A tryptophan, with its broad aromatic ring, stands out on one strand of this binding site, which belongs to an Fe-S oxidoreductase from Actinomycetota. The site spans strands, loops and helices, mixing charged side chains with small nonpolar patches.

Target sequence: MGRLARLAWASPTSLVGILLLPFFRKRWVTRGIILAEGASWPRRLGWKYRAITFGHIVLALEELDEKTLAHELEHVRQYEKAGILYVPLYLLASLRAVLKGGHYYRDNSFEVAARRAAGSAGRRA

The binder is a nanobody of 112 residues, starting from: EVQLVESGGGLVQAGGSLRLSCVASGIDIDDDIIAWYRQPPGNERDWVATITPYRIRYADSVKGRFTVSRDNAKNTLYLQMNSLEPEDTATYYCWDIFENIWGQGTLVTVSS

In silico complex, binder last:
């Protein structure tokens, strides 16, 4: 599937990311993904995440480190796999986590997978 | 299939220099994000440097001594290590963040 086709597949969530791009100081494209960095103003509004992914758009408040990037790239892969079904499946995973007595975010299987991908930054293959 | 192969490691005296290579196949390093990591004996992997299409980042411990460069014609990433210290002794790995692929590593030993 080509770069444009992958972007179109995830387009509803990617559109949100695209609309936010002008609010970030640096933007570039690599491997079909748009990366944006440098927006300090969301912290003043109570934003607590270092980065967030909308489809193929990764938005970071500061320079992405390798661990954070690996985490967000796993979400890109999840979006590419699930398409428009990503959000419903993510919410079901949060519900499943809560029903098992866990945390809706930390124990969400999508977040577990993203943290595992980030953990590879410190481990051998 | 994506592969990364590190080479150029060896024994060097403190204050010396060494250049490591990371040869990539199956990807174009010009449009990629690749990181150098090192694992000292008995310790966890430490980040060393990352090259993107637009910038290079270095760990504070190596800034000014290590330089990353690439040769797009050979699809090869280089790590030039100068002013080596015994603390730089480690197995050095390159890592493709997009593919989540590590090379096999190349050992660098810095003797005092």

Residues are numbered sequentially along each chain, not by an antibody scheme. All structures and binding outcomes here are computer predictions, not measurements.

At the start, the binder's CDR1 loop lies by target Thr30 and Arg31. CDR2 faces the target's tryptophan, Trp28, and its acidic Glu37, Glu63 and Glu66, while CDR3 rests mainly on the helices. Each candidate is made from the working design, the best one so far.

## Candidate 1: Ile33Thr

Does Ile33Thr in CDR1 favour or disfavour predicted binding? It does neither. The isoleucine rests against target Thr30 and Leu69, whereas the smaller, more polar threonine only grazes Leu69. That packing appears dispensable here, and the working design stays as it is.

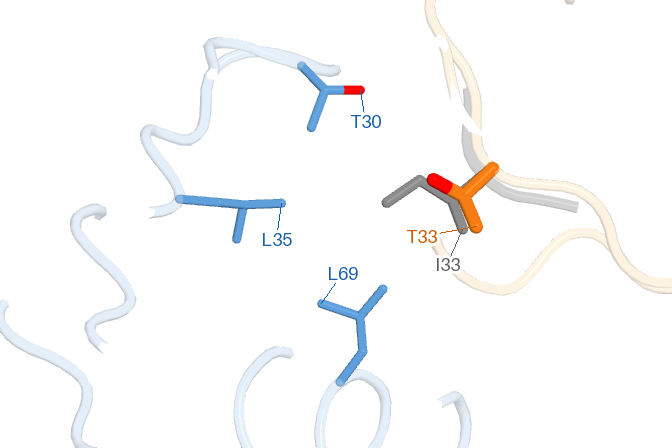
Ile33Thr is shown near target Thr30 and Leu69, with the old side chain grey, the new one orange and target residues blue. Here and below, any dashes link polar atoms that lie close in one sampled model; the text counts only contacts that most of the models share.

## Candidate 2: Ile27Val/Thr50Trp

How does Ile27Val/Thr50Trp affect recognition of the target? Predicted recognition looks essentially the same. In CDR1, Val27 makes fuller contact with target Arg31. In CDR2, Trp50 trades threonine's hydrogen bond to target Glu66 for packing across Leu64, Asp65, Glu66 and Leu69, and binder Trp47 also loses its bond to that glutamate. Gains and losses may cancel, and neither change is kept.

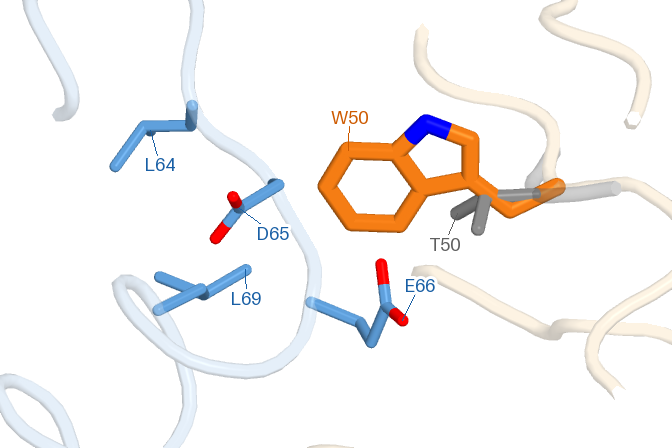
Thr50Trp is shown with target Leu64, Asp65, Glu66 and Leu69.

## Candidate 3: Asp32Gln/Arg57Leu

Does predicted binding rise after Asp32Gln/Arg57Leu? No, it falls steeply. The changes remove salt bridges from CDR1's Asp32 to target Arg31 and from CDR2's Arg57 to target Glu63 and Glu66. This candidate cannot be placed reliably on the target, so its new contacts are unknown. Both changes are dropped, and neither can be blamed alone.

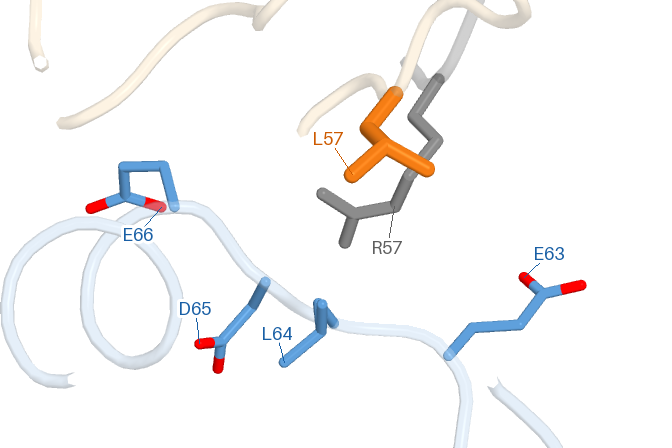
Arg57Leu is shown with target Glu63, Asp65 and Glu66.

## Candidate 4: Asp32Gln/Phe98Val

How does Asp32Gln/Phe98Val compare with the working design in predicted affinity? It outperforms it, and both changes are carried forward.

Binder Gln32 gives up the salt bridge to target Arg31. In CDR3, Val98 sheds phenylalanine's packing against target Thr30, Ile33 and Leu73, but still touches Arg31 and bonds to Arg77 through its backbone. Meanwhile, binder Asp31 gains a backbone-to-backbone hydrogen bond with target Arg31, and binder Ile33 and Thr52 reach target Trp28. The loops may sit better against the strand, though the credit cannot be divided between the changes.

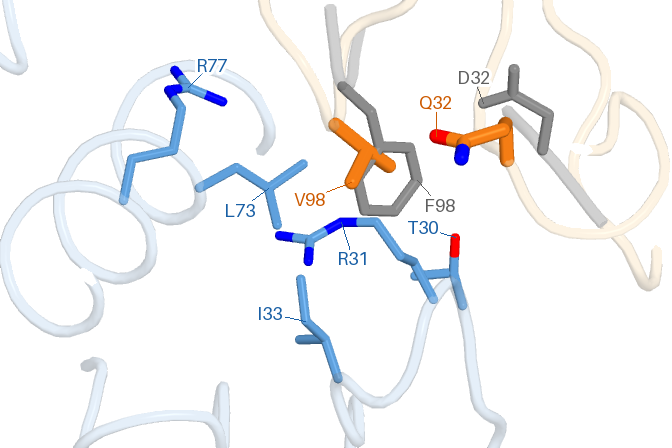
Asp32Gln/Phe98Val is shown with target Thr30, Arg31, Ile33, Leu73 and Arg77.

## Candidate 5: Asn100His

Is Asn100His in CDR3 a tighter or a looser binder than the working design? Much looser, by prediction, so Asn100 stays. The asparagine only skims the target, while histidine packs against target Ala117 and hydrogen-bonds to Ser120. However, two backbone bonds disappear: binder Asp31 to target Arg31, and binder Ile97 to target Arg77. Fitting the ring may cost more elsewhere than it earns locally.

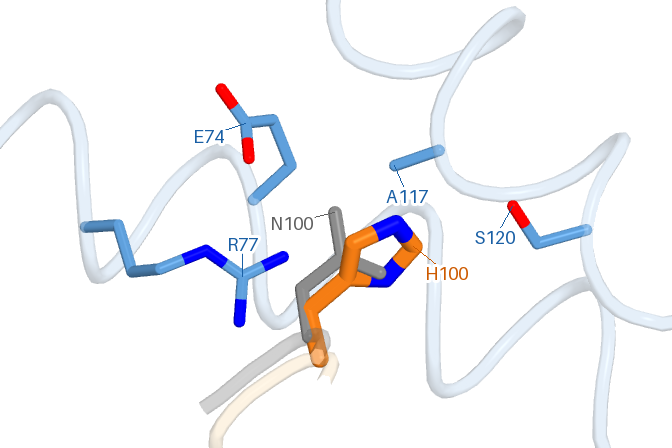
Asn100His is shown with target Arg77, Ala117 and Ser120.

## Candidate 6: Asp31Ala

Does Asp31Ala in CDR1 favour or disfavour binding? It strongly disfavours predicted binding and is dropped. The aspartate holds the backbone of target Arg31 twice, through its side chain and its own backbone. Alanine loses both hydrogen bonds, keeps only a backbone bond to target Thr30, and the binder shifts. The carboxylate probably anchors this loop.

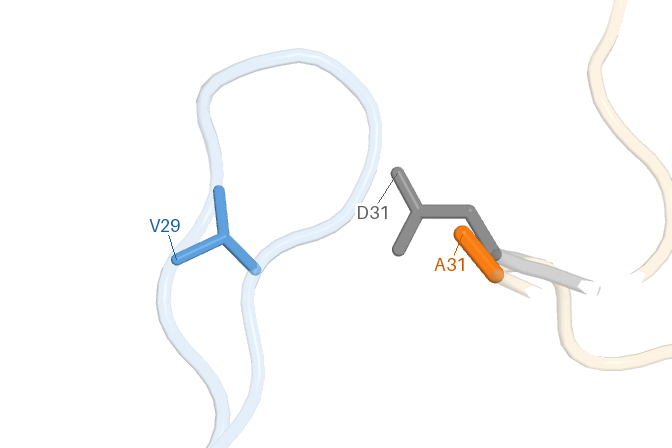
Asp31Ala is shown near target Val29, with the old binder laid onto the new pose.

## Candidate 7: Asp31Asn/Arg55Glu

What does Asp31Asn/Arg55Glu do to recognition? Modelled recognition suffers badly, and neither change is kept. Despite its similar shape, binder Asn31 loses both bonds to target Arg31. In CDR2, Glu55 exchanges arginine's salt bridges to target Glu37 and Glu63 for one to Lys26, and brings its negative charge close to Glu63. Either change could account for the loss.

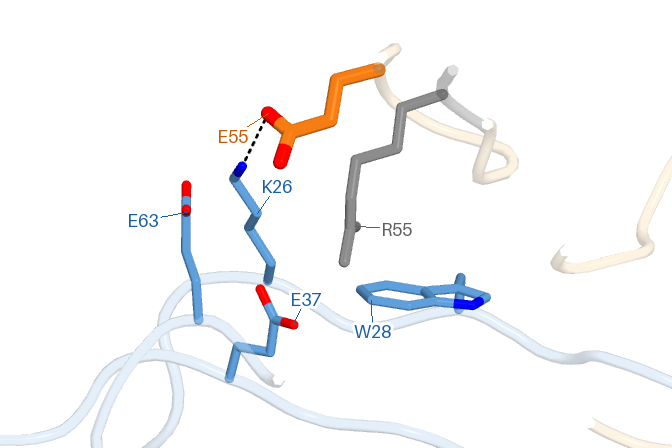
Arg55Glu is shown with target Lys26, Glu37 and Glu63.

## Candidate 8: Pro53Val

Does binding rise after Pro53Val in CDR2? Yes, it is predicted to rise, and Val53 joins the working design. Both proline and valine lie against target Trp28, so the differences are elsewhere. Binder Tyr54 gains packing with target Lys26 and a hydrogen bond to Glu37, and framework Tyr37 bonds to the backbone of target Ala121. Removing proline's rigid ring may let the loop settle more comfortably.

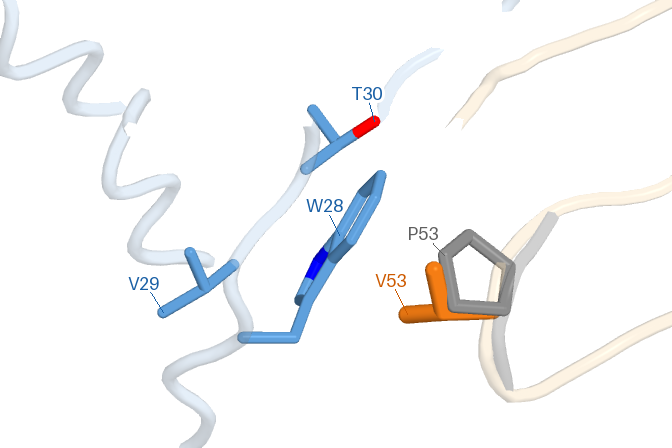
Pro53Val is shown with target Trp28, Val29 and Thr30.

## Candidate 9: Asp31His/Thr50Ile

How does the affinity of Asp31His/Thr50Ile compare with the working design's? It is predicted to fall far short, and the pair is discarded. Binder His31 makes none of aspartate's hydrogen bonds and only brushes target Val29 and Thr30. Binder Ile50 still touches target Glu66 but has no hydroxyl to bond with it. The binder shifts, and both losses may contribute.

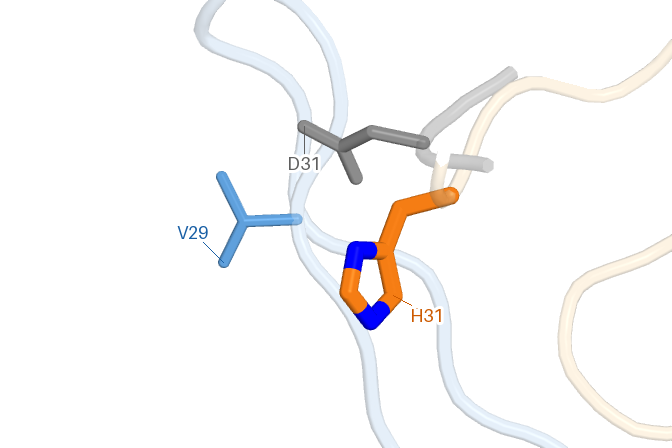
Asp31His is shown near target Val29, with the old binder laid onto the new pose.

## Candidate 10: Trp95Met

Does Trp95Met in CDR3 make a tighter or a looser binder? Looser, as computed, so Trp95 stays. Its ring spans target Ala70, Ser120 and Ala121, whereas methionine just reaches Ser120. A slim, flexible chain seems unable to cover these small residues as a broad ring does.

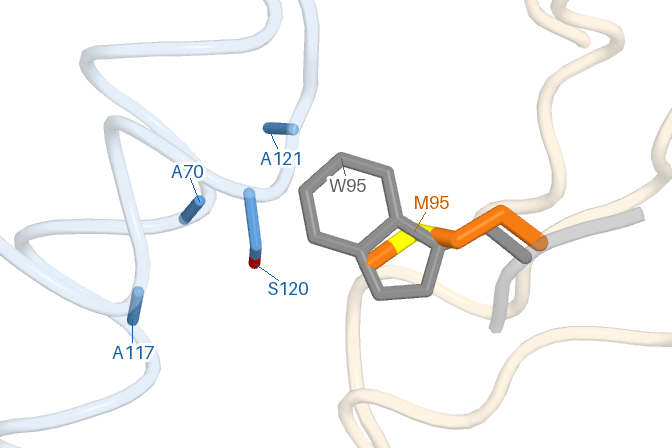
Trp95Met is shown with target Ala70, Ser120 and Ala121.

## Candidate 11: Tyr54Glu

Does Tyr54Glu in CDR2 favour or disfavour binding? It favours predicted binding and is carried forward. Glutamate preserves tyrosine's packing against target Lys26 and Trp28, and replaces the hydrogen bond to Glu37 with a salt bridge to Lys26. This charge pairing probably explains the gain, even though binder Arg55 now sits near the same positive lysine.

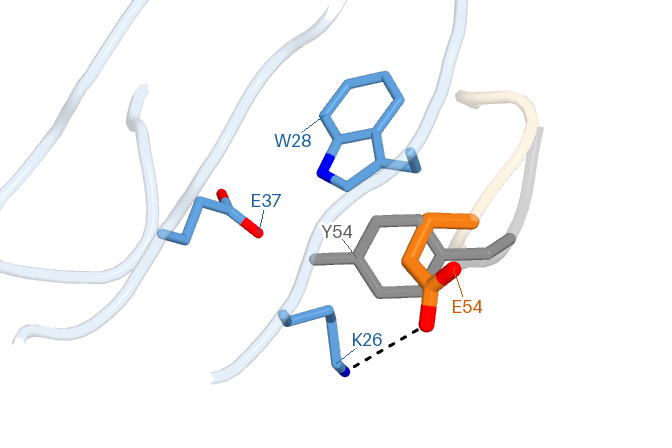
Tyr54Glu is shown with target Lys26, Trp28 and Glu37.

## Candidate 12: Trp95Val

What effect does Trp95Val have on recognition? Predicted recognition suffers severely, and the change is dropped. No dependable arrangement of the complex emerges, so there are no new contacts to read. Valine is presumably too short to replace the ring across target Ala70, Ser120 and Ala121, in line with the methionine result.

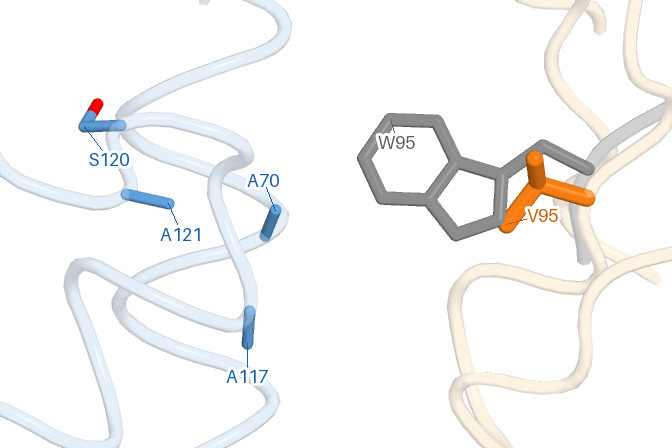
Trp95Val is shown with target Ala70, Ser120 and Ala121.

## Candidate 13: Arg57Val

Does predicted binding rise after Arg57Val in CDR2? No, it stays flat, and Arg57 remains. Valine loses the salt bridge to target Glu66 and finds no lasting contact of its own, while a little packing appears elsewhere. The bridge looks dispensable here, so its loss alone is unlikely to explain the earlier Asp32Gln/Arg57Leu result.

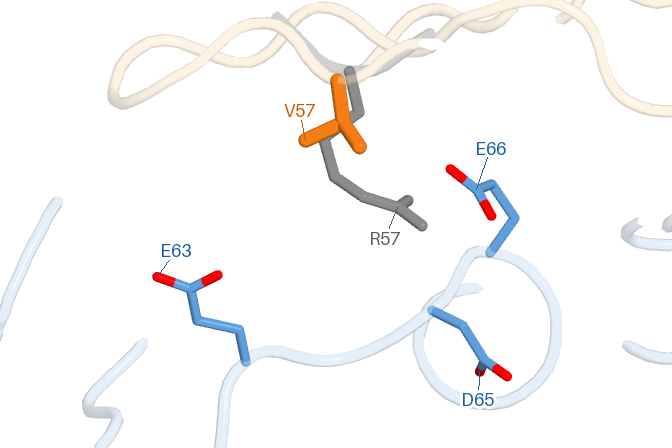
Arg57Val is shown with target Glu63, Asp65 and Glu66.

## Candidate 14: Asp31Tyr/Glu99Lys

How does Asp31Tyr/Glu99Lys compare with the working design? Its expected affinity falls far short, and neither change is kept. Binder Tyr31 loses both hydrogen bonds to target Arg31. In CDR3, Lys99 replaces a salt bridge to that same arginine with a nearby positive charge. Both effects look unfavourable, but their shares cannot be separated.

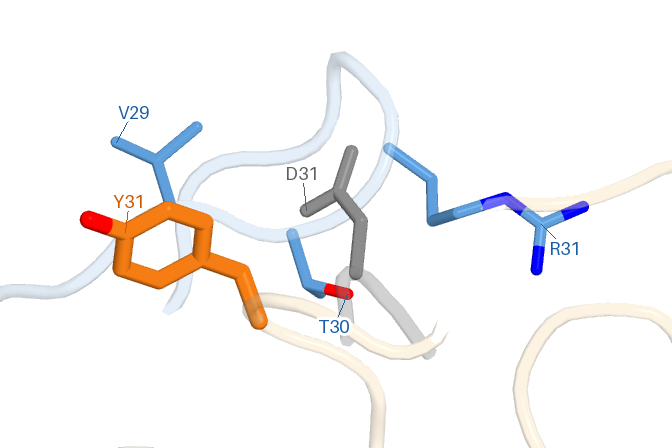
Asp31Tyr is shown with target Val29, Thr30 and Arg31.

## Candidate 15: Asp31Leu

Is Asp31Leu tighter or looser than the working design? It is predicted to be far looser, so Asp31 stays. Leucine keeps the backbone bond to target Thr30 but loses both bonds to Arg31. Since it is branched like aspartate and roughly as long, the position seems to need aspartate's polar chemistry more than its bulk.

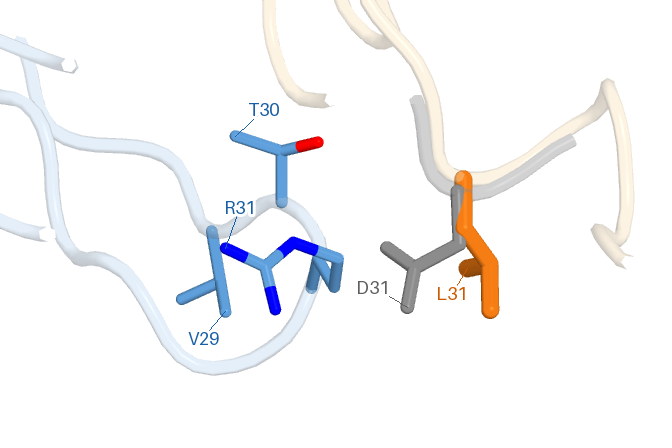
Asp31Leu is shown with target Val29, Thr30 and Arg31.

## Candidate 16: Thr50Asn

Does Thr50Asn in CDR2 favour or disfavour binding? It heavily disfavours modelled binding and is dropped. Threonine both packs against target Glu66 and hydrogen-bonds to it, while asparagine, though polar, hardly meets it. The earlier tryptophan also lost this bond but added broad packing, which may be the compensation that asparagine lacks.

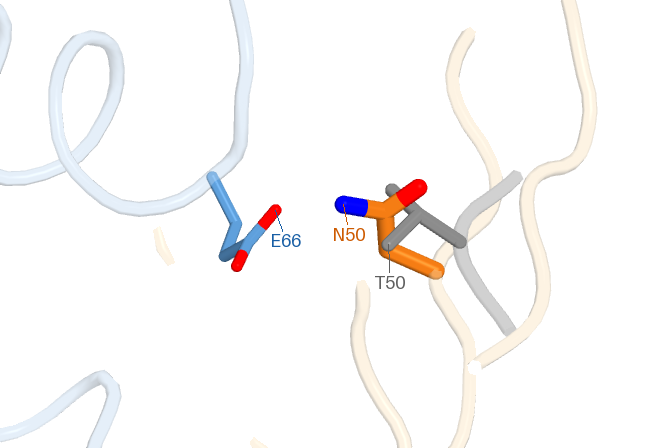
Thr50Asn is shown with target Glu66.

## Candidate 17: Val98Trp

How does Val98Trp in CDR3 affect recognition? Predicted recognition suffers greatly, so Val98 stays. Tryptophan keeps valine's contacts and adds packing with target Ile33, Leu73, Val76 and Arg77. Yet binder Asp31 loses its backbone pairing with target Arg31, and binder Ile33 and Thr52 leave target Trp28. These are the very contacts that arrived with Asp32Gln/Phe98Val, suggesting that a large ring here lifts the other loops off the strand.

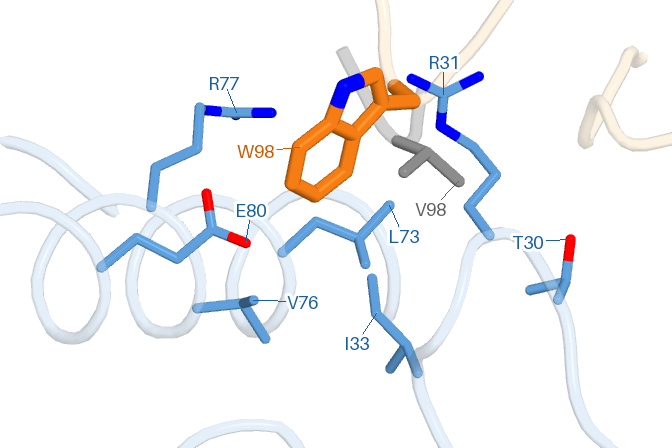
Val98Trp is shown with target Arg31, Ile33, Leu73, Val76 and Arg77.

## Candidate 18: Arg55Lys

Does binding rise after Arg55Lys in CDR2? No, it is predicted to fall, and the change is dropped. Arginine bridges both target Glu37 and Glu63, while lysine holds only Glu63 and remains close to the target's positive Lys26. Arginine's wide, forked tip probably spans two acids better than a single amine can.

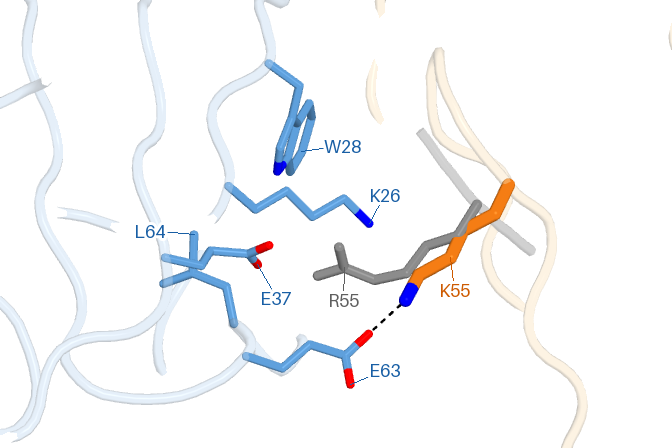
Arg55Lys is shown with target Lys26, Glu37 and Glu63.

## Candidate 19: Arg55His

How does Arg55His compare with the working design in affinity? It is predicted to fall short, so Arg55 stays. Histidine, shorter and mostly neutral, offers one hydrogen bond to target Glu63 in place of two salt bridges. Binder Glu54 also loses its bridge to target Lys26. Both reach and charge appear to matter here.

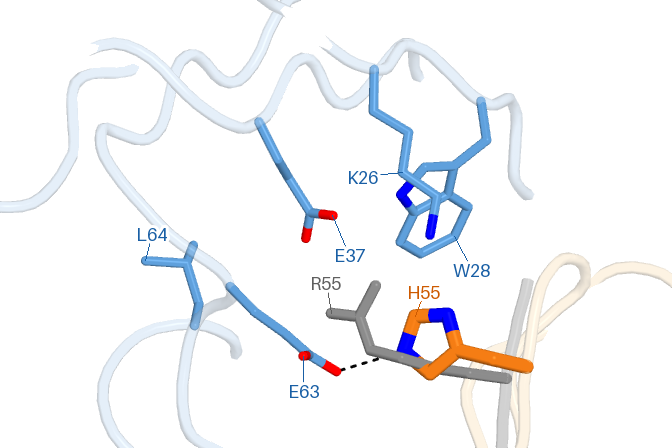
Arg55His is shown with target Lys26, Glu37 and Glu63.

## What this target wants

The best design carries Asp32Gln/Pro53Val/Tyr54Glu/Phe98Val. It is predicted to bind far better than the start, and its interface is modelled with confidence.

Final sequence: EVQLVESGGGLVQAGGSLRLSCVASGIDIDDQIIAWYRQPPGNERDWVATITVERIRYADSVKGRFTVSRDNAKNTLYLQMNSLEPEDTATYYCWDIVENIWGQGTLVTVSS

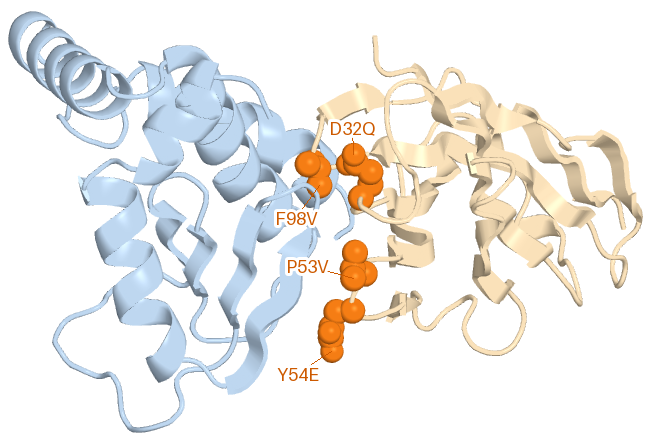
The whole final complex is shown with the target pale blue, the binder pale orange and the side chains that differ from the start as orange spheres.

Around target Thr30 and Arg31, the predictions favour aspartate at binder position 31, bonded to the target's backbone. Every candidate that replaces it fares far worse, although only alanine and leucine are tested alone. Binder Glu99 supplies a matching charge for target Arg31.

In CDR2, they favour charges placed to suit their partners: binder Glu54 for target Lys26, and binder Arg55 for target Glu37 and Glu63. Valine is preferred to proline at binder position 53, and binder Thr50 suits target Glu66 much better than asparagine does. Binder Ile33 and Arg57 are more forgiving, accepting threonine and valine respectively.

In CDR3, they favour the broad ring of Trp95 over target Ala70, Ser120 and Ala121, alongside the binder's compact Val98 and Asn100. They argue against shrinking binder position 95 or putting larger rings at 98 and 100, where new local contacts come with the loss of backbone hydrogen bonds elsewhere.